# Minibinder mutations against an Erysipelotrichaceae phosphoesterase

The target is a phosphoesterase from Erysipelotrichaceae.

Target sequence: MKTEKLIVCSDSHGETSGLEYLRNKYSREYRFLHCGDSVLHPYQLDIYGFVSVQGNNDYYNAYPMYRILEIGDHRIYMCHGHRDMFFGNYQMLAERAKGRQCDMAVCGHSHIYHHEVIDGVTCLNPGSIWRNRDLSEPSYMEVELEKDQIRVKRKSFLHRLK

Starting binder: MKEKIKKLKKFAKKMKNPEAKKLLYEMISLLEKLVKAKEKNDVKKYQKLLQKFQAVGKEFFNKIYKSPEYEEGLMQVLDEAAPKAKDMYLEFHE

Predicted starting complex, target first:
């Protein structure tokens, strides 16, 4: 039974320390997803190994507006969320993901960590690895995918004093 | 912010669903109060108002996203008017 491993982060807003931390902490068996608003050129983000989508603060046409990712037995609708999710209401995002035959949706934008299942779609938001809107610690997700299971762990990233 | 509030009032005036209209006017009122709380540097009131704004916004979106009155432009103006994390972080570290 093969477990696919993901690191999901978002909304780093020009800061690279969190991305470097994740790159150094996790082995290459992890796939790295960034749900937008890195505010880095694609060349810069590629150095850290993240697959990304276009956020509302990213450079013009830097990344795709959404992606459909097939990882193991799961199909993931990946977007930033600024056109798909408002005020923490994930209903429309879940419907769009389901319309694409996805059982998962991942996004960012709100800077609020979220994990919810809506109509069979697992909706995930890692919060911001930079600053969360609810003033909680900067966050990201460890995700493990198995045939019939999606395991999600919230992780904290604490900026080092420099 | 005044221009965004003006746009939101135009949307609210045209809205026919009375429950959605009431929620949008409540959001507009909360935005006006948030502006005043920020001008007075009243961090506790600002945080309380923001929490209520998000809750009402969630209810408003749930009411309209399946209805014929849903407009992406309206939701974008509301999202742009909402306080951003960077602004809140800077205000709370003083």
């Amino acid at each position: 039974m093969k477990t696919e491993k993901l690191i999901v982060c978002s909304d780093s807003h020009g800061e690279t320390s969190g991305l470097e931390y994740l790159r150094n902490k996790y082995s290459r068996e992890y796939r790295f997803l960034h749900c937008g608003d890195s505010v880095l050129h694609p060349y810069q983000l590629d150095i850290y190994g993240f697959v990304s989508v276009q956020g509302n603060n990213d450079y013009y046409n830097a990344y795709p507006m959404y992606r459909i990712l097939e990882i193991g037995d799961h199909r993931i609708y990946m977007c930033h969320g600024h056109r798909d999710m408002f005020f923490g209401n994930y209903q429309m995002l879940a419907e769009r993901a389901k319309g694409r035959q996805c059982d998962m949706a991942v996004c960012g934008h709100s800077h609020i960590y979220h994990h919810e299942v809506i109509d069979g779609v697992t909706c995930l938001n890692p919060g911001s690895i930079w600053r969360n809107r609810d003033l909680s610690e900067p966050s990201y997700m460890e995700v493990e995918l198995e045939k019939d299971q999606i395991r999600v762990k919230r992780k904290s990233f604490l900026h080092r004093l420099k | 912010m005044k221009e965004k509030i003006k746009k939101l009032k135009k949307f609210a005036k045209k809205m026919k669903n009375p429950e959605a209209k009431k929620l949008l006017y409540e959001m507009i009122s909360l935005l006006e109060k948030l502006v005043k709380a920020k001008e007075k540097n009243d961090v506790k009131k600002y945080q309380k108002l923001l929490q209520k704004f998000q809750a009402v916004g969630k209810e408003f979106f749930n009411k309209i996203y399946k209805s014929p009155e849903y407009e992406e432009g309206l939701m974008q103006v509301l999202d742009e008017a909402a306080p951003k994390a960077k602004d809140m972080y800077l205000e709370f570290h003083e």

All structures here are computed, and each outcome is a prediction from the modelled interface rather than a measurement.

## G57A and K66E

Predicted binding under G57A and K66E is severely impaired relative to the starting binder, which serves as the template until a mutant improves on it. In the template, G57 in helix 3 grazes target F87, and loop residue K66 forms a salt bridge with target E95. The mutant cannot be placed reliably on the target. Repulsion between E66 and target E95 is a plausible cause, though the added methyl at 57 may contribute.

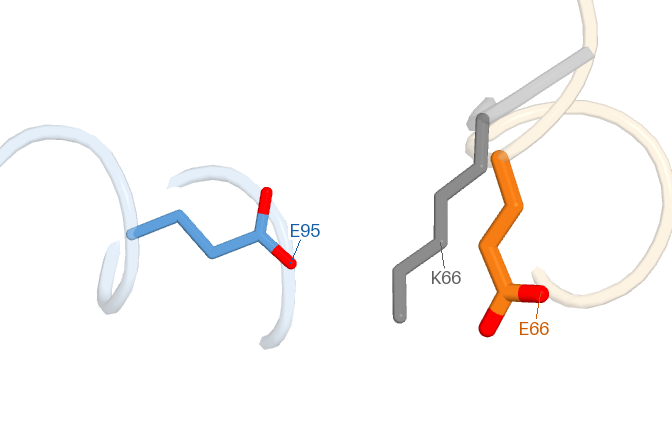
K66E near target E95, with the mutant laid onto the template's pose, the old side chain gray, the new one orange and the target blue. These views use one predicted model apiece and draw its polar contacts as dashes; the description keeps to bonds found in a majority of the models.

## E72K and F92M

E72K and F92M make predicted binding much weaker. Binder E72, in helix 4, pairs with target R83, while binder F92 has no consistent partner. No dependable binding pose emerges for the mutant, possibly because lysine turns an attractive charge pair into a repulsive one.

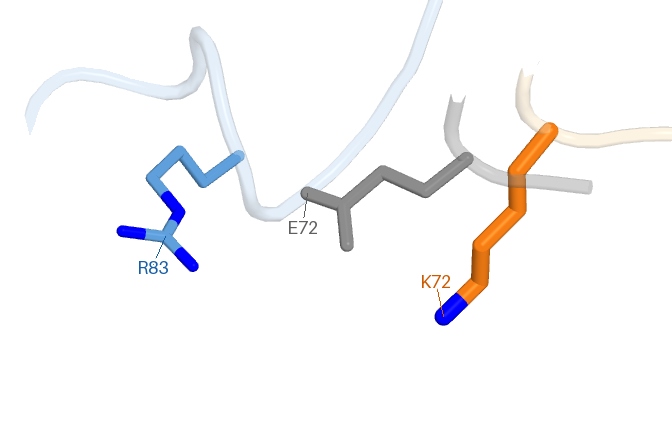
E72K beside target R83.

## E72L and D79A

Scoring E72L with D79A suggests far poorer predicted binding. The template's D79, also in helix 4, lies against target F86 and hydrogen-bonds to target H109. Alanine cannot make that bond, nor can leucine form a salt bridge with target R83. Either loss could explain why the mutant's placement is uncertain.

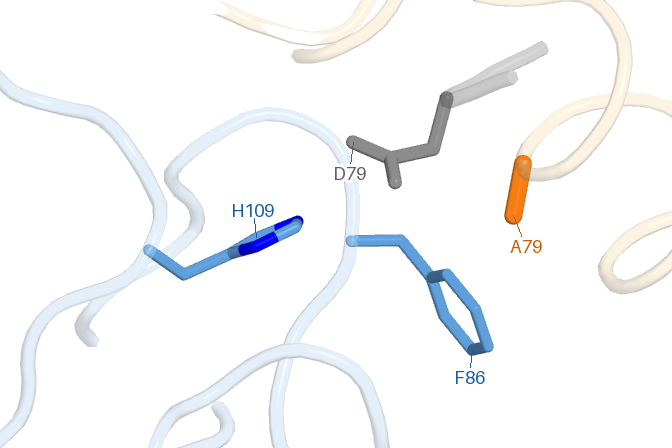
D79A with target F86 and H109.

## K58Q and D79N

Modelled binding under K58Q and D79N is greatly impaired. In helix 3, K58 rests on target N89, whereas Q58 contacts target F87 and hydrogen-bonds to its backbone. N79 keeps the aspartate's contacts and adds a hydrogen bond to the backbone of target H82. These contacts do not explain the drop, although each mutation removes a charge that may matter.

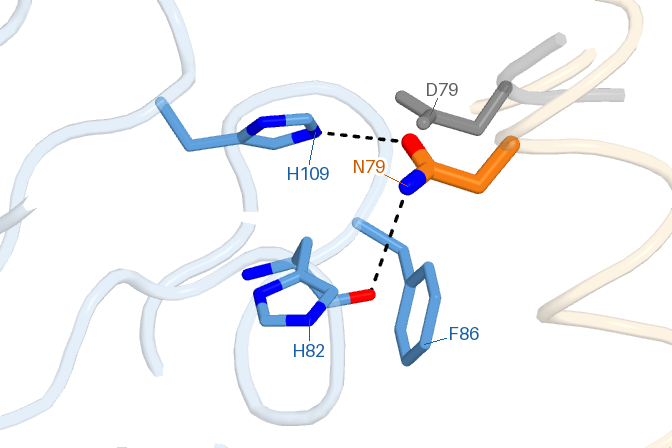
D79N among target H82, F86 and H109.

## E72D, L78V, A82I and K86R

E72D, L78V, A82I and K86R, all in helix 4, make computed binding weaker. The shorter D72 loses the salt bridge to target R83. V78 stays on target F87 and I82 joins it, while binder M75 loses that contact. R86 lies against target W130 as the lysine does, but brings its positive charge close to target R131. The poorer charge pairing may outweigh the added packing.

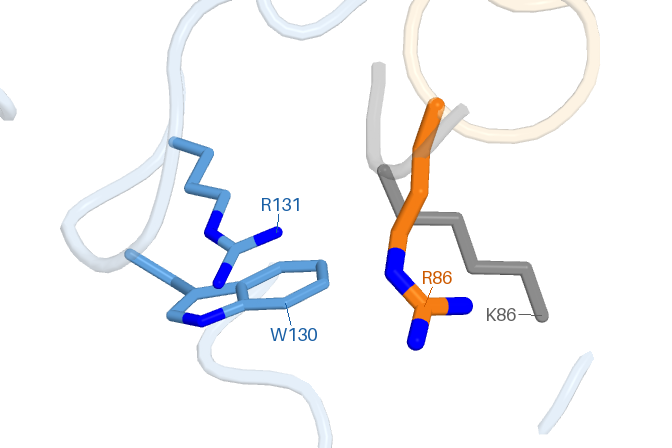
K86R with target W130 and R131.

## K86Y and H93F

Scoring K86Y with H93F predicts better binding. In helix 4, binder position 86 trades target W130 for target I112 and R133. F93 reaches target L135, where the histidine has no lasting contact. Elsewhere, binder Q54 and K58 gain contact with target F87 as binder M75 loses it. Both new rings plausibly help by covering nonpolar surface, though their effects cannot be separated. This mutant becomes the template.

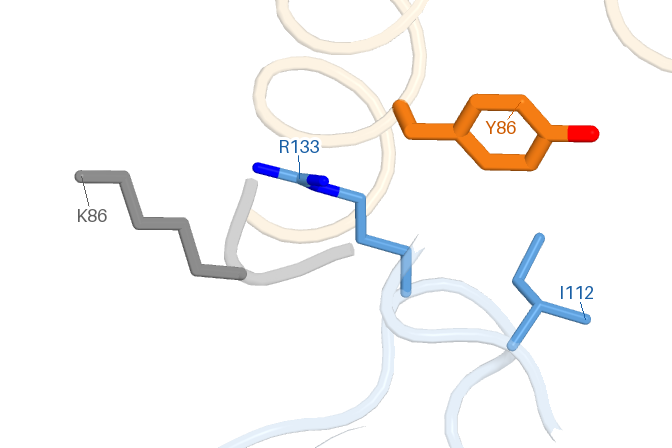
K86Y with target I112 and R133, the old binder laid onto the new pose.

## Q54M and P83A

Predicted binding under Q54M and P83A is greatly improved. In helix 3, M54 gives up glutamine's hydrogen bond to the backbone of target F87 but still lies against that residue. A83, like the proline, only brushes target R133. Binder M75 returns to target F87, and binder K58 shifts to target N89. Methionine may suit the aromatic ring better, and removing proline may steady helix 4. Both mutations enter the template.

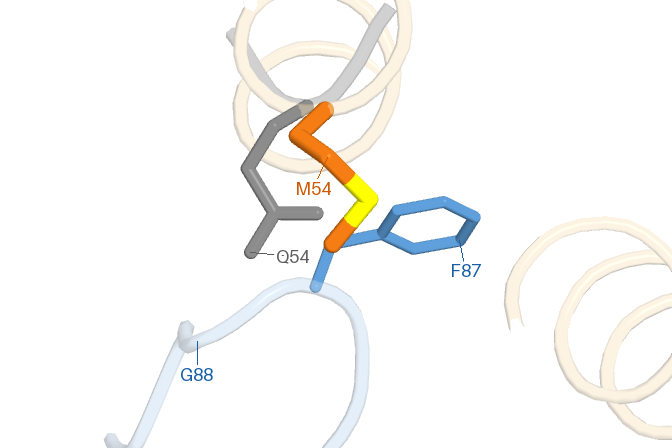
Q54M beside target F87 and G88.

## M27F, F61Y, Y65K and A83T

M27F, F61Y, Y65K and A83T make modelled binding much weaker. Binder F27, Y61 and T83 keep their predecessors' partners. The clearest change is in helix 3, where Y65 covers target Q91, M92 and E95 and hydrogen-bonds to the last, while K65 hardly reaches the target. Binder F53 and M75 also leave target F87, and binder K58 loses a backbone hydrogen bond with target N89. Lost packing may be responsible, but no single mutation can be blamed.

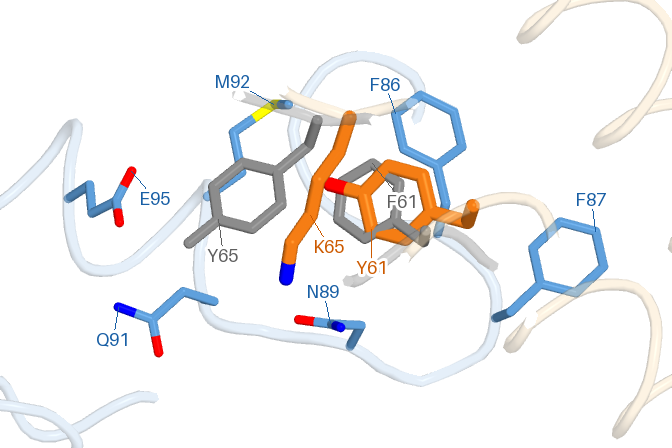
F61Y and Y65K with target F86, F87, N89, Q91, M92 and E95.

## F53Y and Y65M

Scoring F53Y with Y65M suggests essentially unchanged predicted binding. Y53, in helix 3, keeps an aromatic ring on target F87. M65 retains the packing against target Q91 and M92 without the hydrogen bond to target E95, so that bond appears dispensable here. Neither mutation is adopted at this step.

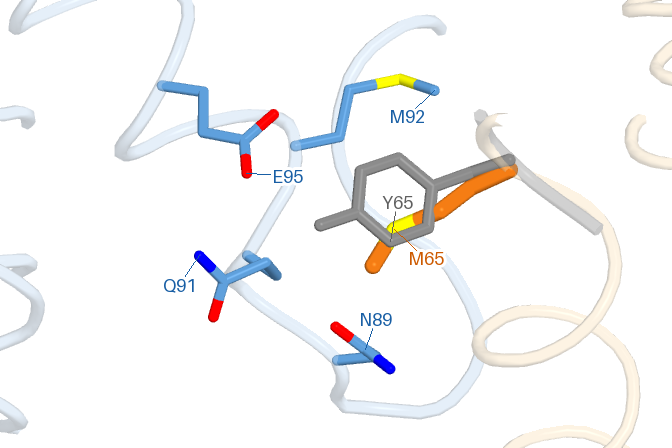
Y65M with target N89, Q91, M92 and E95.

## Y65E and E94Q

Computed binding under Y65E and E94Q is severely impaired. E65 loses the tyrosine's packing and hydrogen bond and sets a negative charge near target E95. At the binder's C-terminus, Q94 gives up the salt bridge that E94 makes with target R131. Both changes could plausibly contribute.

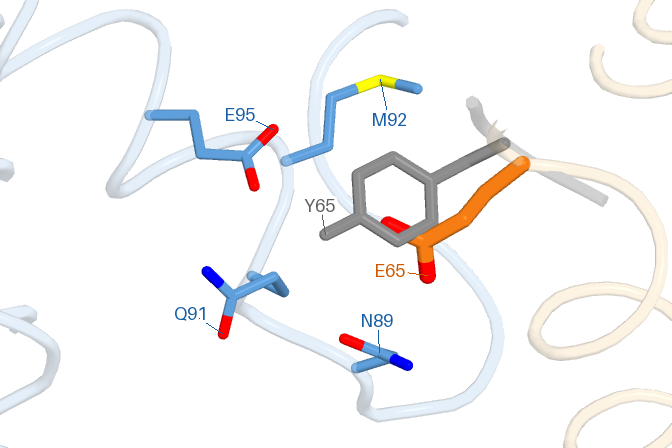
Y65E with target N89, Q91, M92 and E95.

## F53M and L90W

F53M and L90W make little difference to predicted binding. M53 only skims target F87, against which the phenylalanine sits. In helix 4, W90 keeps leucine's contacts with target R131 and L135 and adds a hydrogen bond to the backbone of target N132. The loss and gain may cancel, or both may be minor. The template stays as it is.

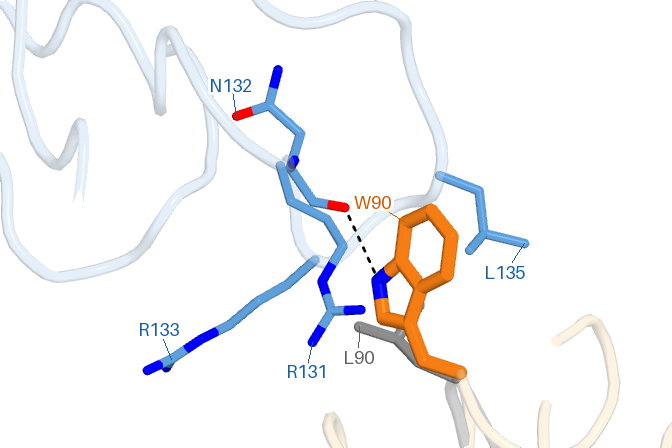
L90W among target R131, N132, R133 and L135.

## M27L and E94K

Scoring M27L with E94K predicts roughly unchanged binding, so neither is kept. In helix 2, L27 loses methionine's contact with target F87, and at the terminus K94 loses the salt bridge to target R131. Neither contact seems essential, although shifts elsewhere, such as binder Y86 meeting target I112, may compensate. This points to Y65E as the likelier source of the earlier drop alongside E94Q.

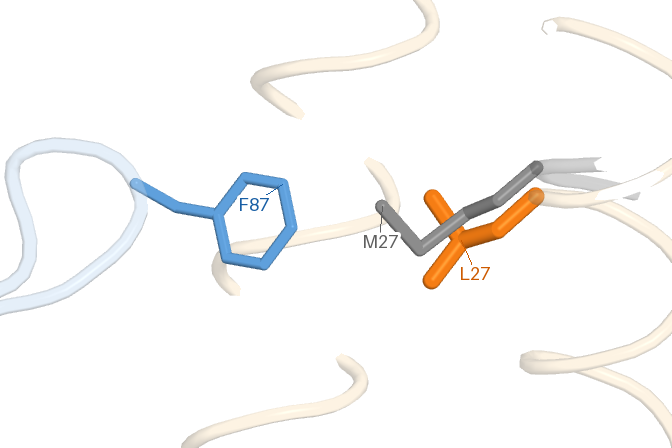
M27L near target F87.

## D79Y and D87E

Predicted binding under D79Y and D87E is greatly impaired. Y79 still touches target H109 and gains a hydrogen bond to target R133, but loses the bond to H109 and the contact with target F86. Binder position 87 has no regular partner before or after, making D79Y the likelier cause. Together with the alanine and asparagine mutants, this suggests that the site prefers a small, negatively charged side chain.

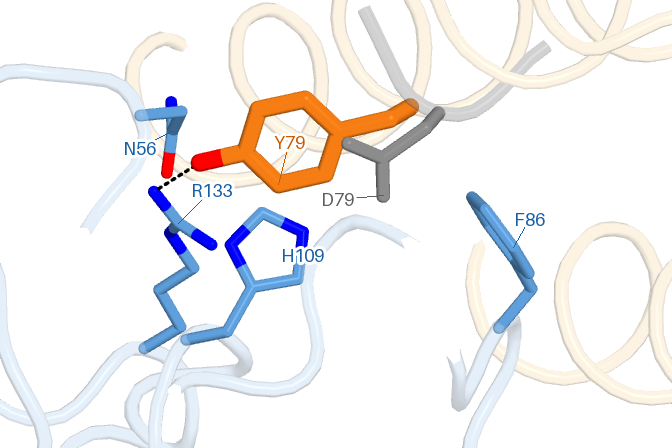
D79Y with target N56, F86, H109 and R133.

## M54N, Y65R, A83I and Y89F

M54N, Y65R, A83I and Y89F leave modelled binding about the same, and the template is retained. R65 exchanges the tyrosine's packing for a salt bridge with target E95, which may compensate in a way that K65, with no such bridge, does not. N54 remains on target F87, I83 settles against target R133, and F89 keeps the contact with target L135. Gains and losses among the four could mask one another.

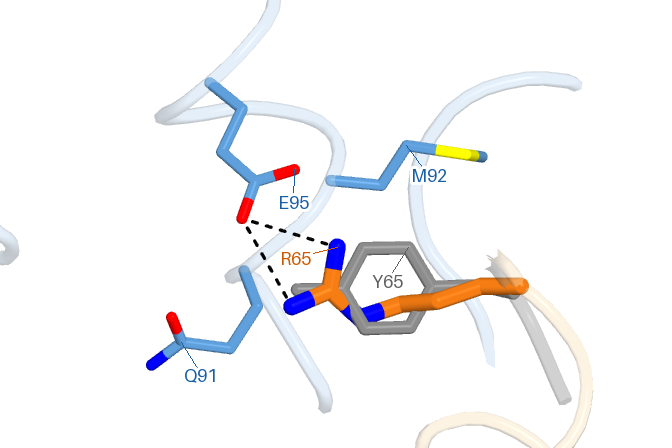
Y65R with target Q91, M92 and E95.

## F61A, K66L, Y70R and Y86H

Scoring F61A, K66L, Y70R and Y86H suggests far poorer predicted binding. F61, in helix 3, nestles among target F86, N89 and M92, a space that alanine can scarcely fill. L66 loses the salt bridge to target E95. Loop residue R70 sits more fully on target F86 and M92 than the tyrosine does, and H86 stays on target R133. These contacts apparently cannot make up for the missing ring and charge pair.

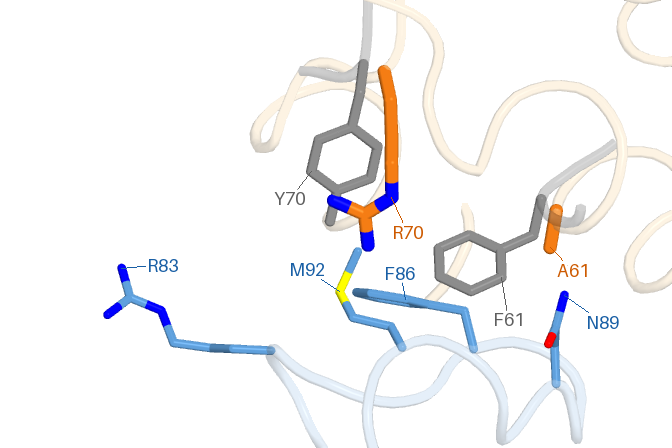
F61A and Y70R with target R83, F86, N89 and M92.

## F53Y, Y65M, K66H and A82T

Predicted binding under F53Y, Y65M, K66H and A82T is improved, and all four enter the template. Y53 again contacts target F87, and M65 contacts target Q91 and M92. H66 replaces the salt bridge to target E95 with a hydrogen bond, while T82, like the alanine, only grazes target F87. Binder L90 gains target R133 and binder K58 moves onto target F87 and G88, but binder E72 loses its salt bridge and binder M75 leaves F87.

Because F53Y with Y65M is neutral on the same template, the gain probably involves K66H, A82T or both, perhaps in concert with that pair. The contacts offer no clear mechanism.

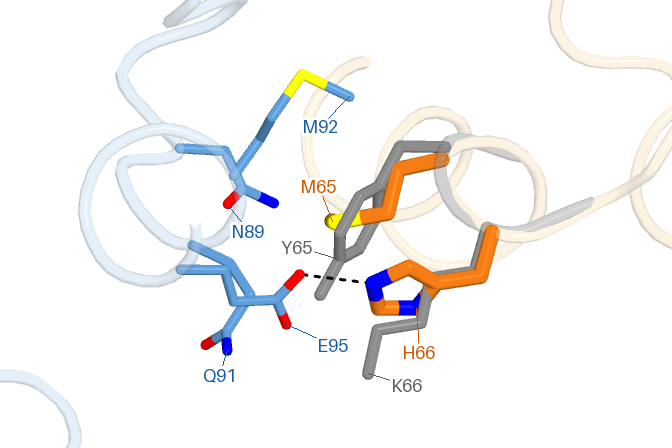
Y65M and K66H with target N89, Q91, M92 and E95.

## The resulting binder

The best design carries F53Y, Q54M, Y65M, K66H, A82T, P83A, K86Y and H93F. It is predicted to bind far better than the starting binder, and its interface is modelled with confidence.

Final binder: MKEKIKKLKKFAKKMKNPEAKKLLYEMISLLEKLVKAKEKNDVKKYQKLLQKYMAVGKEFFNKIMHSPEYEEGLMQVLDEATAKAYDMYLEFFE

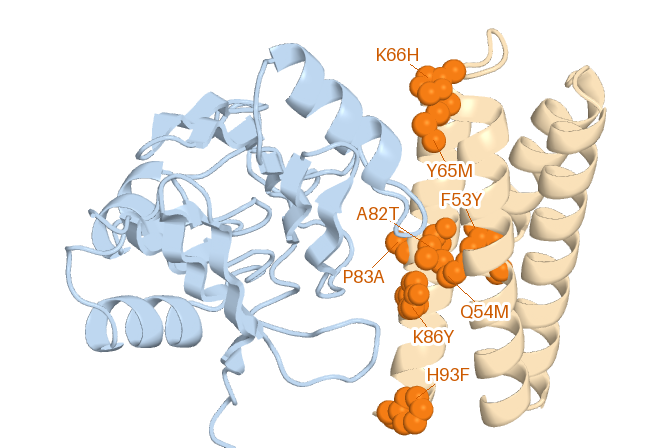
The whole final complex, with the target pale blue, the binder pale orange and side chains that differ from the start as orange spheres.

## What this target wants from a binder

Every mutant combines several mutations, so preferences at single positions are inferences.

The predictions favor largely nonpolar packing around the target loop bearing F86 and F87. Binder M27, Y53, M54, K58 and L78 surround target F87, with some tolerance for substitution, while binder F61, M75 and D79 meet target F86. Phenylalanine at 61 and aspartate at 79, with its hydrogen bond to target H109, are the safest choices, since every mutant replacing either fares much worse.

Facing target Q91, M92 and E95, the predictions favor tyrosine or methionine at binder 65 for packing, and tolerate an arginine that pairs with E95. Binder 66 does best as a polar partner for E95, either histidine or lysine. Mutants with glutamate at either position fare badly.

Toward the binder's C-terminus, the predictions favor aromatic or large nonpolar side chains at 86, 89, 90 and 93 against target R131, R133 and L135, along with alanine in place of proline at binder 83. Binder E72 is worth keeping, because all mutants replacing it do worse, even though the best design lacks its salt bridge to target R83. Overall, the predictions argue against bringing like charges close to target R83, E95 or R131, and against assuming that an extra hydrogen bond makes a better design.